Our target was a putative RelE-like toxin protein from Escherichia coli: MRYQVKFREDALKEWQKLDKAIQQQFAKKLKKCCDNPHIPSAKLRGIKDCYKIKLRASGFRLVYQVIDEQLIIAVVAVGKRERSDVYNLASERMR

Our starting design was an 80-residue helical minibinder: MDEKLIEIFRKMLSYALENDDNFEYYIELQEKLKDLKGDEIYEILEEVGYFIDELDDKGVSDEELLEKGVDKFIEELKKQ

The predicted pose of the binder on its target:
């Protein structure tokens, strides 16, 4: 069953600030996650049902939440590694 | 079991560092290992991911992670 991507309001604002090339790189990876979003090595510790996507060349990172009941991948946060880490933002938003 | 675990960790570490854009290889490896080893492989993969994240948070480079990550992983297993 294929999942659909949604953005949390905060994450959408961050997404809209991204360069188009970065958006396209994330979109490719998110499209593949829609087929199987439960990737154990990408799972984040301490944040329920959240996973990460990394763009190593650019240093950007994205956190998504899997909502199995609705078949949704909800983007929780996206940004560059060098600021307080996207993972910390995701943790605060998932409280 | 330790030798098998080390091999799995090395493959996952190499895959994660070299094939960021080859998401399909990761899915195929996961499915193949699950079919062969059951639920223990999922727990190992989760722990590998957490270990990589911990080192990444400390500023360990991808090259250093690949060279030293296996040794550090083995040391953590010995501590319990």
């Amino acid at each position: 069953m294929r999942y659909q991507v949604k953005f949390r309001e905060d994450a959408l604002k961050e997404w809209q600030k991204l360069d188009k090339a970065i958006q396209q790189q994330f979109a490719k990876k998110l499209k593949k996650c829609c087929d199987n979003p439960h990737i154990p090595s990408a799972k984040l510790r301490g944040i329920k049902d959240c996973y990460k996507i990394k763009l190593r060349a650019s240093g950007f990172r994205l956190v998504y939440q899997v909502i199995d009941e609705q078949l949704i991948i909800a983007v929780v946060a996206v940004g560059k590694r060098e600021r307080s880490d996207v993972y910390n933002l995701a943790s605060e938003r998932m409280r | 079991m330790d030798e098998k675990l080390i091999e799995i960790f090395r493959k996952m570490l190499s895959y994660a560092l070299e094939n960021d854009d080859n998401f399909e290889y990761y899915i195929e490896l996961q499915e193949k290992l699950k079919d062969l080893k059951g639920d223990e492989i999922y727990e190992i993969l989760e722990e590998v991911g957490y270990f990589i994240d911990e080192l990444d948070d400390k500023g360990v480079s991808d090259e250093e992670l690949l060279e030293k990550g296996v040794d550090k992983f083995i040391e953590e297993l010995k501590k319990q």

The site was rich in positive charge. On the target, a helix carrying Lys29, Lys32 and Cys33 led into a loop presenting Ile39, Pro40, Ser41, Lys43 and Arg45. Then came a basic patch of Lys52, Lys54, Arg56, Arg61 and Arg81. The binder met this surface mainly with its second and third helices.

Every structure and outcome here was a model's prediction, with nothing measured in a laboratory. In each round, a script mutated the best binder so far, which I'll call the baseline.

## Round 1

We began with L17Q and D20Y. Binder Leu17, in the first helix, only grazed target Arg56, while Asp20, in the following loop, hydrogen-bonded with target Lys29 and Arg56. The predicted effect was negative. The model could no longer place the binder reliably, perhaps because a bulky ring suited that loop less than a small acid.

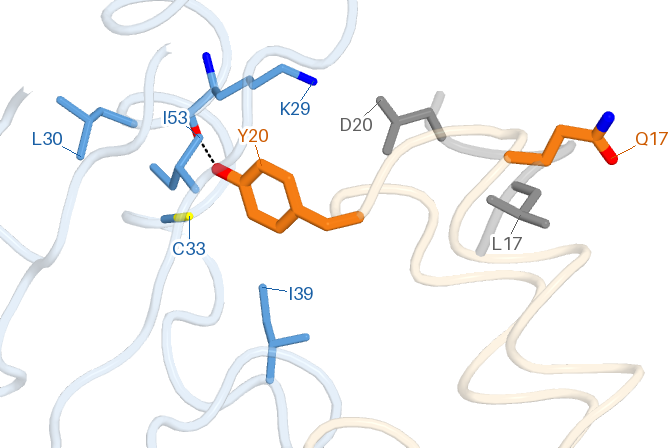
D20Y and L17Q near target Lys29, Cys33 and Ile39, with the old binder overlaid on the new pose, old side chains gray, new ones orange and target residues blue. The close-ups each come from a single predicted structure, whose polar contacts are dashed; some don't hold up in repeat predictions, and the text doesn't count them.

## Round 2

Next came M12Q and Y50D. Binder Met12, in the first helix, had no consistent partner, while Tyr50, in the third, lay against target Lys43 and Arg45. The modelled interface probably deteriorated, and its geometry became uncertain. An acid might seem natural beside basic residues, but their long side chains may have preferred a ring to rest on.

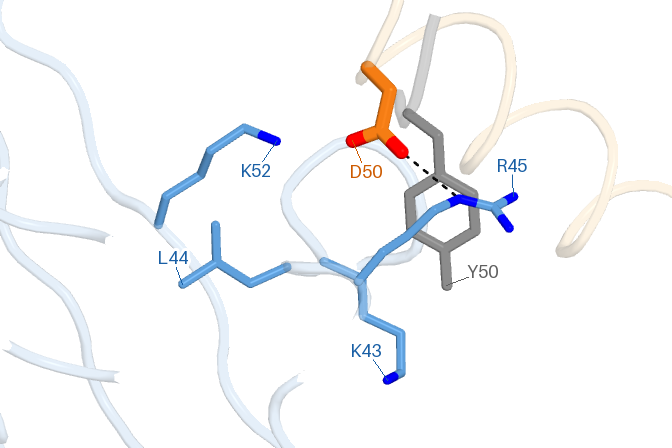
Y50D with target Lys43, Leu44, Arg45 and Lys52.

## Round 3

Now consider F23N and E46M. Binder Phe23, in the second helix, touched target Cys33 and Ile39; binder Glu46, in the third, touched target Pro40 and formed a salt bridge with Lys43. The predicted effect was about neutral, so the baseline stayed. Asn23 made no lasting contact, while Met46 rested against target Pro40 and Lys43. The binder shifted, trading some salt bridges for others, which may have offset the lost packing.

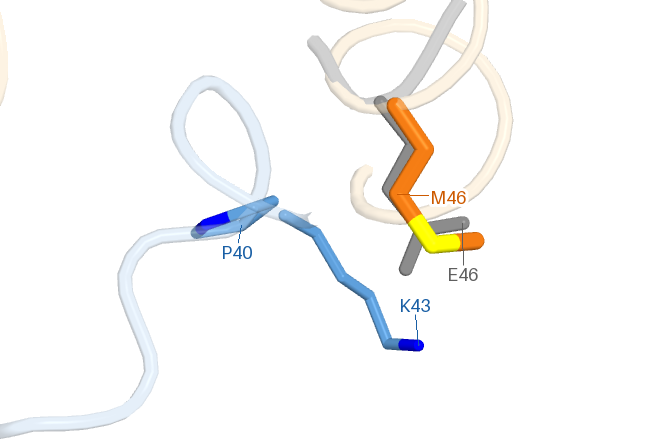
E46M beside target Pro40 and Lys43.

## Round 4

F23N returned with Y26S, removing two rings from the second helix. Phe23 had touched target Cys33 and Ile39, and Tyr26 had leaned on target Pro40 and hydrogen-bonded to Ser41. By the model, this variant was probably less likely to bind. No dependable pose emerged. Since F23N had been tolerated in other company, suspicion fell on Y26S or the combined loss.

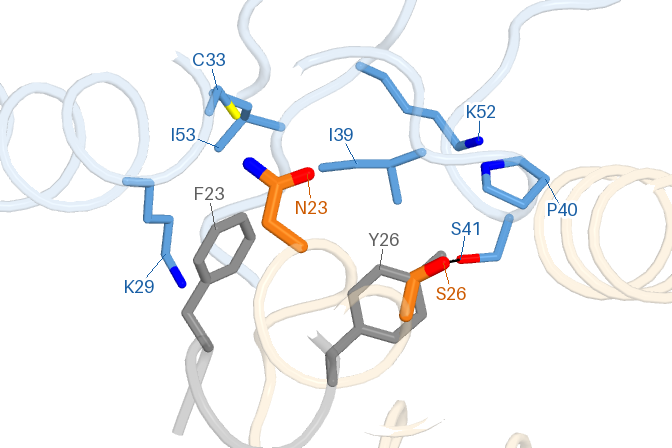
F23N and Y26S near target Cys33, Ile39, Pro40 and Ser41, with the old binder overlaid on the new pose.

## Round 5

G49T added a side chain where the binder's third helix just brushed target Ser41 and Lys52. This mutation was expected to hurt. The binder's placement became unclear, plausibly because glycine allowed a close approach that branched threonine obstructed.

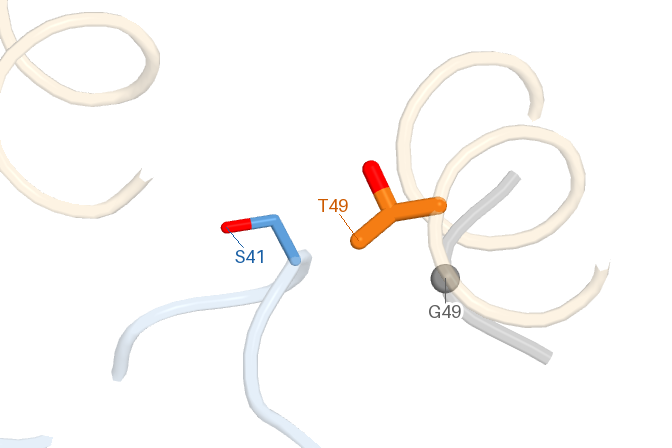
G49T beside target Ser41.

## Round 6

L29Q changed a second-helix residue with no regular target contact, and Y50W enlarged the ring lying on target Lys43 and Arg45. The modelled interface improved, and both mutations entered the baseline. Trp50 covered target Leu44 and Arg45 and hydrogen-bonded to the Lys43 backbone, while binder Asp57 gained a salt bridge to target Arg61. Tryptophan's broad face and ring NH offered a likely explanation, though L29Q could have contributed.

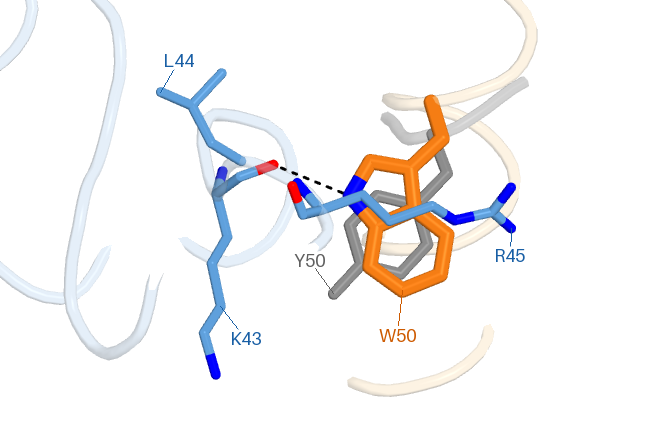
Y50W with target Lys43, Leu44 and Arg45.

## Round 7

E46Y replaced the glutamate touching target Pro40 and Lys43, and W50Y replaced the tryptophan spanning target Lys43 to Arg45. The prediction hardly moved, and neither was kept. Tyr46 touched only target Lys43, and Tyr50 only target Arg45. One new ring may have compensated for the shrinking of the other, but the contacts did not establish that.

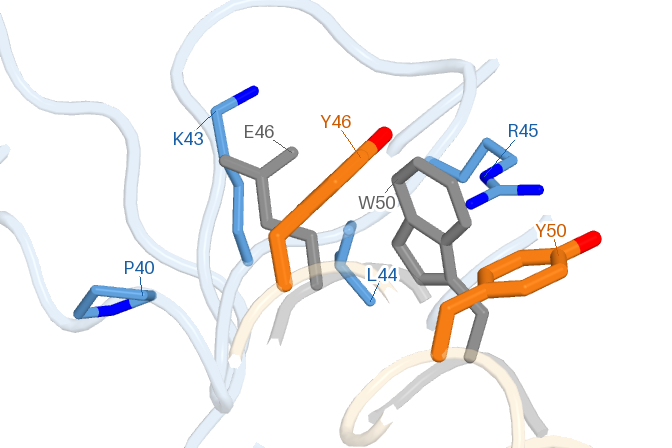
E46Y and W50Y with target Pro40, Lys43, Leu44 and Arg45.

## Round 8

L45Y and D56E both enlarged third-helix residues. Leu45 had sat against target Pro40 and Ser41, and Asp56 had paired with target Lys54, Arg56, Arg61 and Arg81. The variant was predicted to bind more weakly. In a shifted pose, Tyr45 lost target Ser41 and Glu56 lost target Arg61. The charge was unchanged, so fit seemed the likelier problem, at either position.

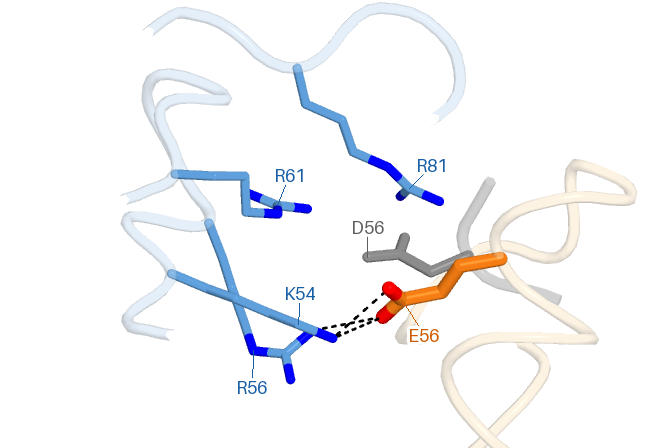
D56E among target Lys54, Arg56, Arg61 and Arg81.

## Round 9

What about D20W and F23W? In this baseline, Asp20 paired with target Lys29 and hydrogen-bonded to the backbone of Arg56 and Ala57. Phe23 nestled among target Lys29, Lys32, Cys33 and Ile39. The predicted effect was strongly negative, with no trustworthy arrangement of the complex. Lost polar bonds and added bulk were both plausible causes.

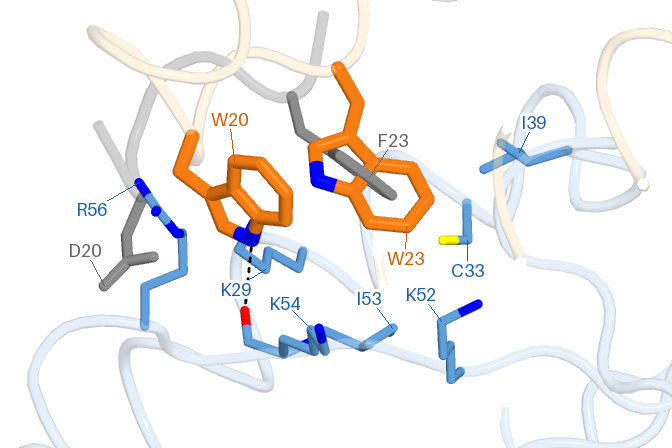
D20W and F23W near target Lys29, Cys33, Ile39 and Arg56.

## Round 10

Q30L replaced a second-helix glutamine that hydrogen-bonded to the side chain and backbone of target Ser41. Alongside it, K58W changed a third-helix residue without a stable partner. The modelled interface deteriorated sharply, and the pose became unreliable. Leucine's side chain cannot form hydrogen bonds, which suggested a reason, although K58W was never tested separately.

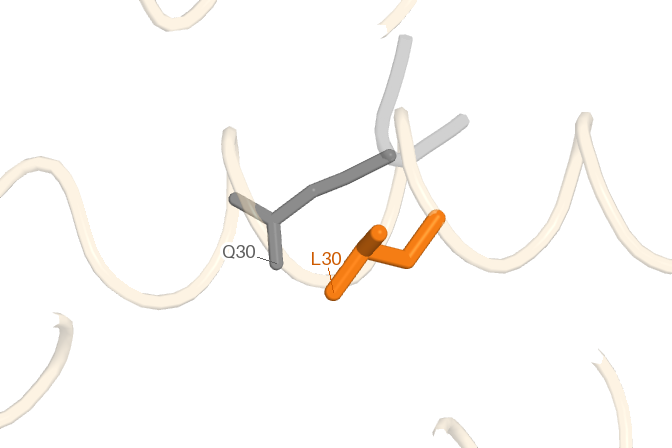
Q30L with the old binder overlaid on the new pose and no target residue near enough to draw.

## Round 11

Here Y26L accompanied D56E. Tyr26 had hydrogen-bonded to target Ser41, and Asp56 had engaged the target's basic patch. The pair was expected to hurt, and the model found no convincing placement. Both positions had now featured in repeated setbacks, hinting that their original residues fitted better, but neither was mutated alone.

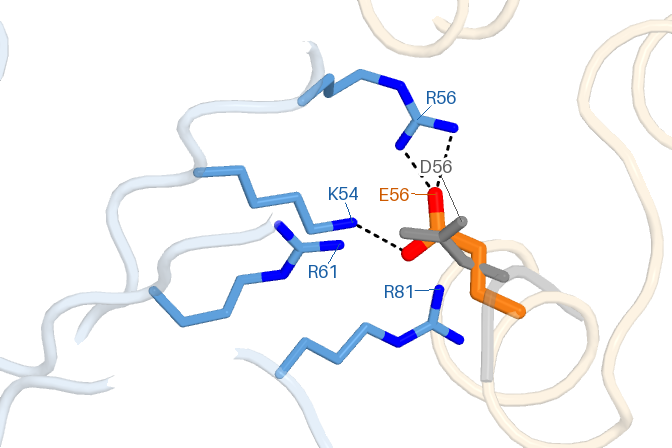
D56E with target Lys54, Arg56, Arg61 and Arg81.

## Round 12

E24D shortened a second-helix acid touching target Lys32, and Y42S removed a third-helix ring touching target Pro40. The predicted effect was large and positive, and both were carried forward. Asp24 and Ser42 kept the same partners, so the contacts did not explain the gain. Less crowding around the target's proline was one possibility.

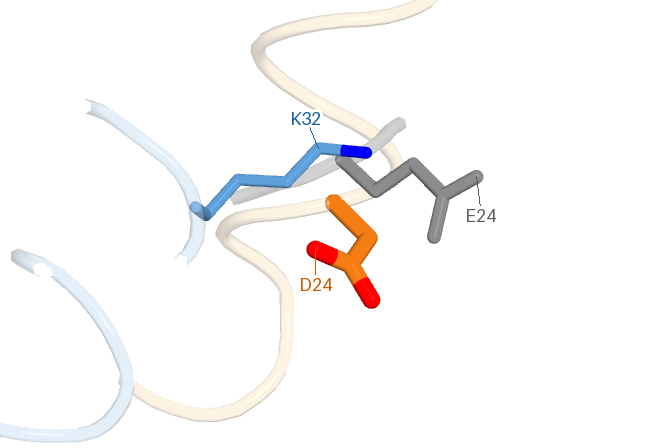
E24D beside target Lys32.

## Round 13

I27L and I44V were both conservative swaps. Ile27, in the second helix, rested on target Lys32 and Ile39, whereas Ile44, in the third, made no persistent contact. The predicted effect was probably negative. Neither new residue touched the target consistently, suggesting that isoleucine's branching mattered at binder position 27.

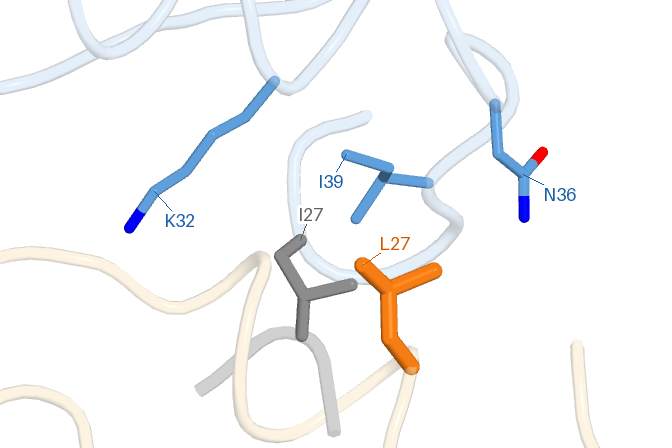
I27L with target Lys32, Asn36 and Ile39.

## Round 14

W50Y now came alone, replacing the ring that lay on target Arg45 and hydrogen-bonded to the Lys43 backbone. The design was predicted to bind much more weakly. Tyr50 touched target Leu44 and Arg45 but lacked that hydrogen bond. This supported a role for tryptophan's ring NH, although the neutral result in round 7 suggested that its value depended on the surrounding residues.

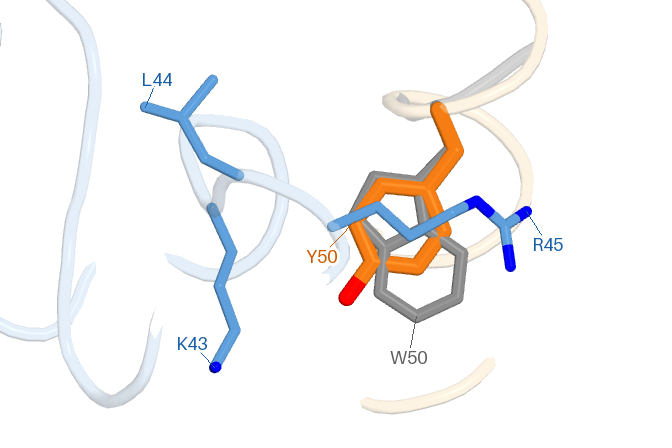
W50Y beside target Lys43, Leu44 and Arg45.

## Round 15

Y25K put a positive charge on the second helix, where Tyr25 had no regular target partner. By the model, this design was more likely to bind, and it became the baseline. Lys25 found no partner either, though binder Asp20 gained packing against target Lys29. The effect was presumably indirect, and the contacts left its cause open.

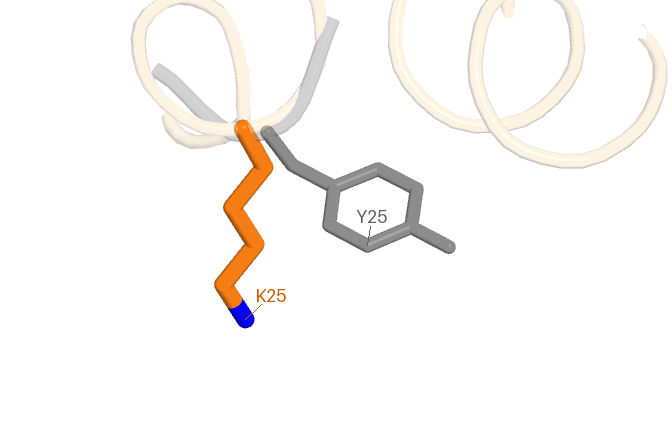
Y25K, with no target residue close enough to draw.

## Round 16

D24E restored the longer acid where Asp24 touched target Lys32. The prediction was essentially unchanged, so aspartate stayed. Glu24 made the same contact, and this indifference to length pointed to Y42S as the likelier source of the gain in round 12.

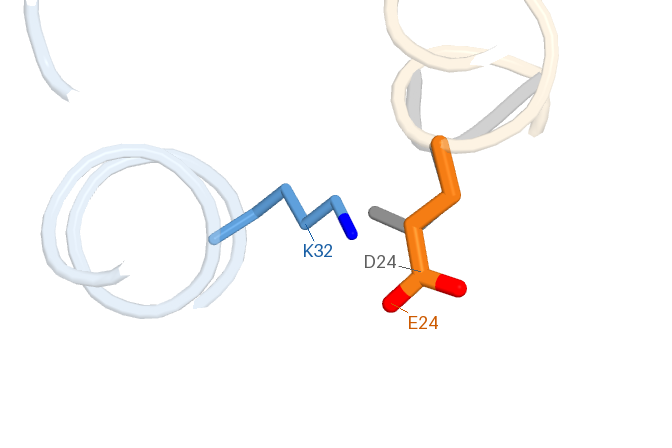
D24E beside target Lys32.

## Round 17

E46L removed an acid that touched target Pro40 and paired with Lys43, while G59D added one at a binder loop position with no steady partner. The modelled interface deteriorated. Leu46 kept the packing without the salt bridge, and Asp59 paired with target Arg81 as binder Asp56 lost it. Since earlier variants had tolerated uncharged residues at binder position 46, competition for that arginine seemed a plausible cause.

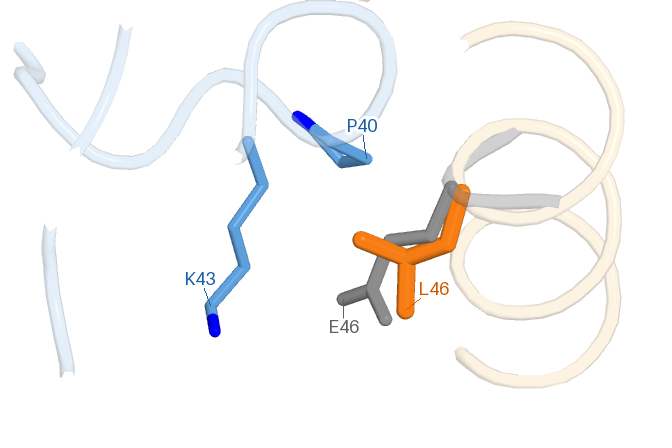
E46L with target Pro40 and Lys43.

## What the predictions favored

The best design came from round 15. It carried E24D, Y25K, L29Q, Y42S and Y50W, and its modelled interface was far better than the starting one.

Here is its sequence: MDEKLIEIFRKMLSYALENDDNFDKYIEQQEKLKDLKGDEISEILEEVGWFIDELDDKGVSDEELLEKGVDKFIEELKKQ

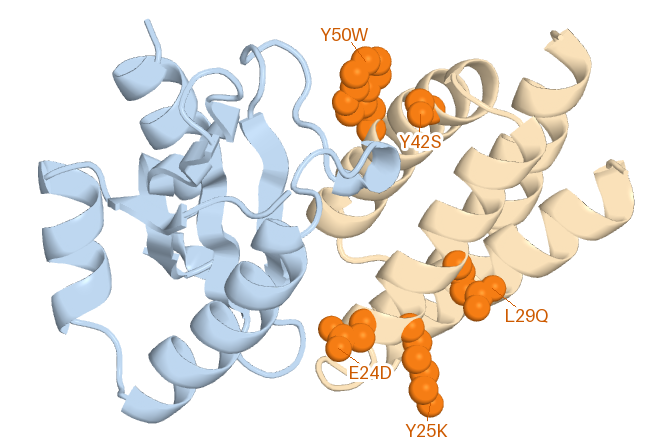
The final complex, with the target pale blue, the binder pale orange and side chains that differ from the start as orange spheres.

So what did this target want? Facing its positive charges, the predictions favored well-placed acids. Binder Asp20 paired with target Lys29, binder Asp53 with target Lys52 and Lys54, and binder Asp56 with target Lys54, Arg56, Arg61 and Arg81.

Along the target's loop, they favored close fit and hydrogen bonds. The clearest case was tryptophan at binder position 50, bonded to the target's Lys43 backbone. Binder Tyr26 and Gln30 offered polar groups to target Ser41, while binder Ile27 and Leu45 supplied hydrophobic packing against target Ile39 and Pro40, respectively. Small residues appeared preferable nearby, with glycine at binder position 49 and probably serine at 42. Position 24 accepted either acid, and lysine outperformed tyrosine at 25 without any steady contact.

The predictions argued against bulky rings at binder position 20, threonine at 49, larger residues at 45 and 56, removing the hydrogen-bonding groups at 26 and 30, and a competing acid at 59. Most of those cautions came from paired mutations, so they were firmer for each pair than for either member.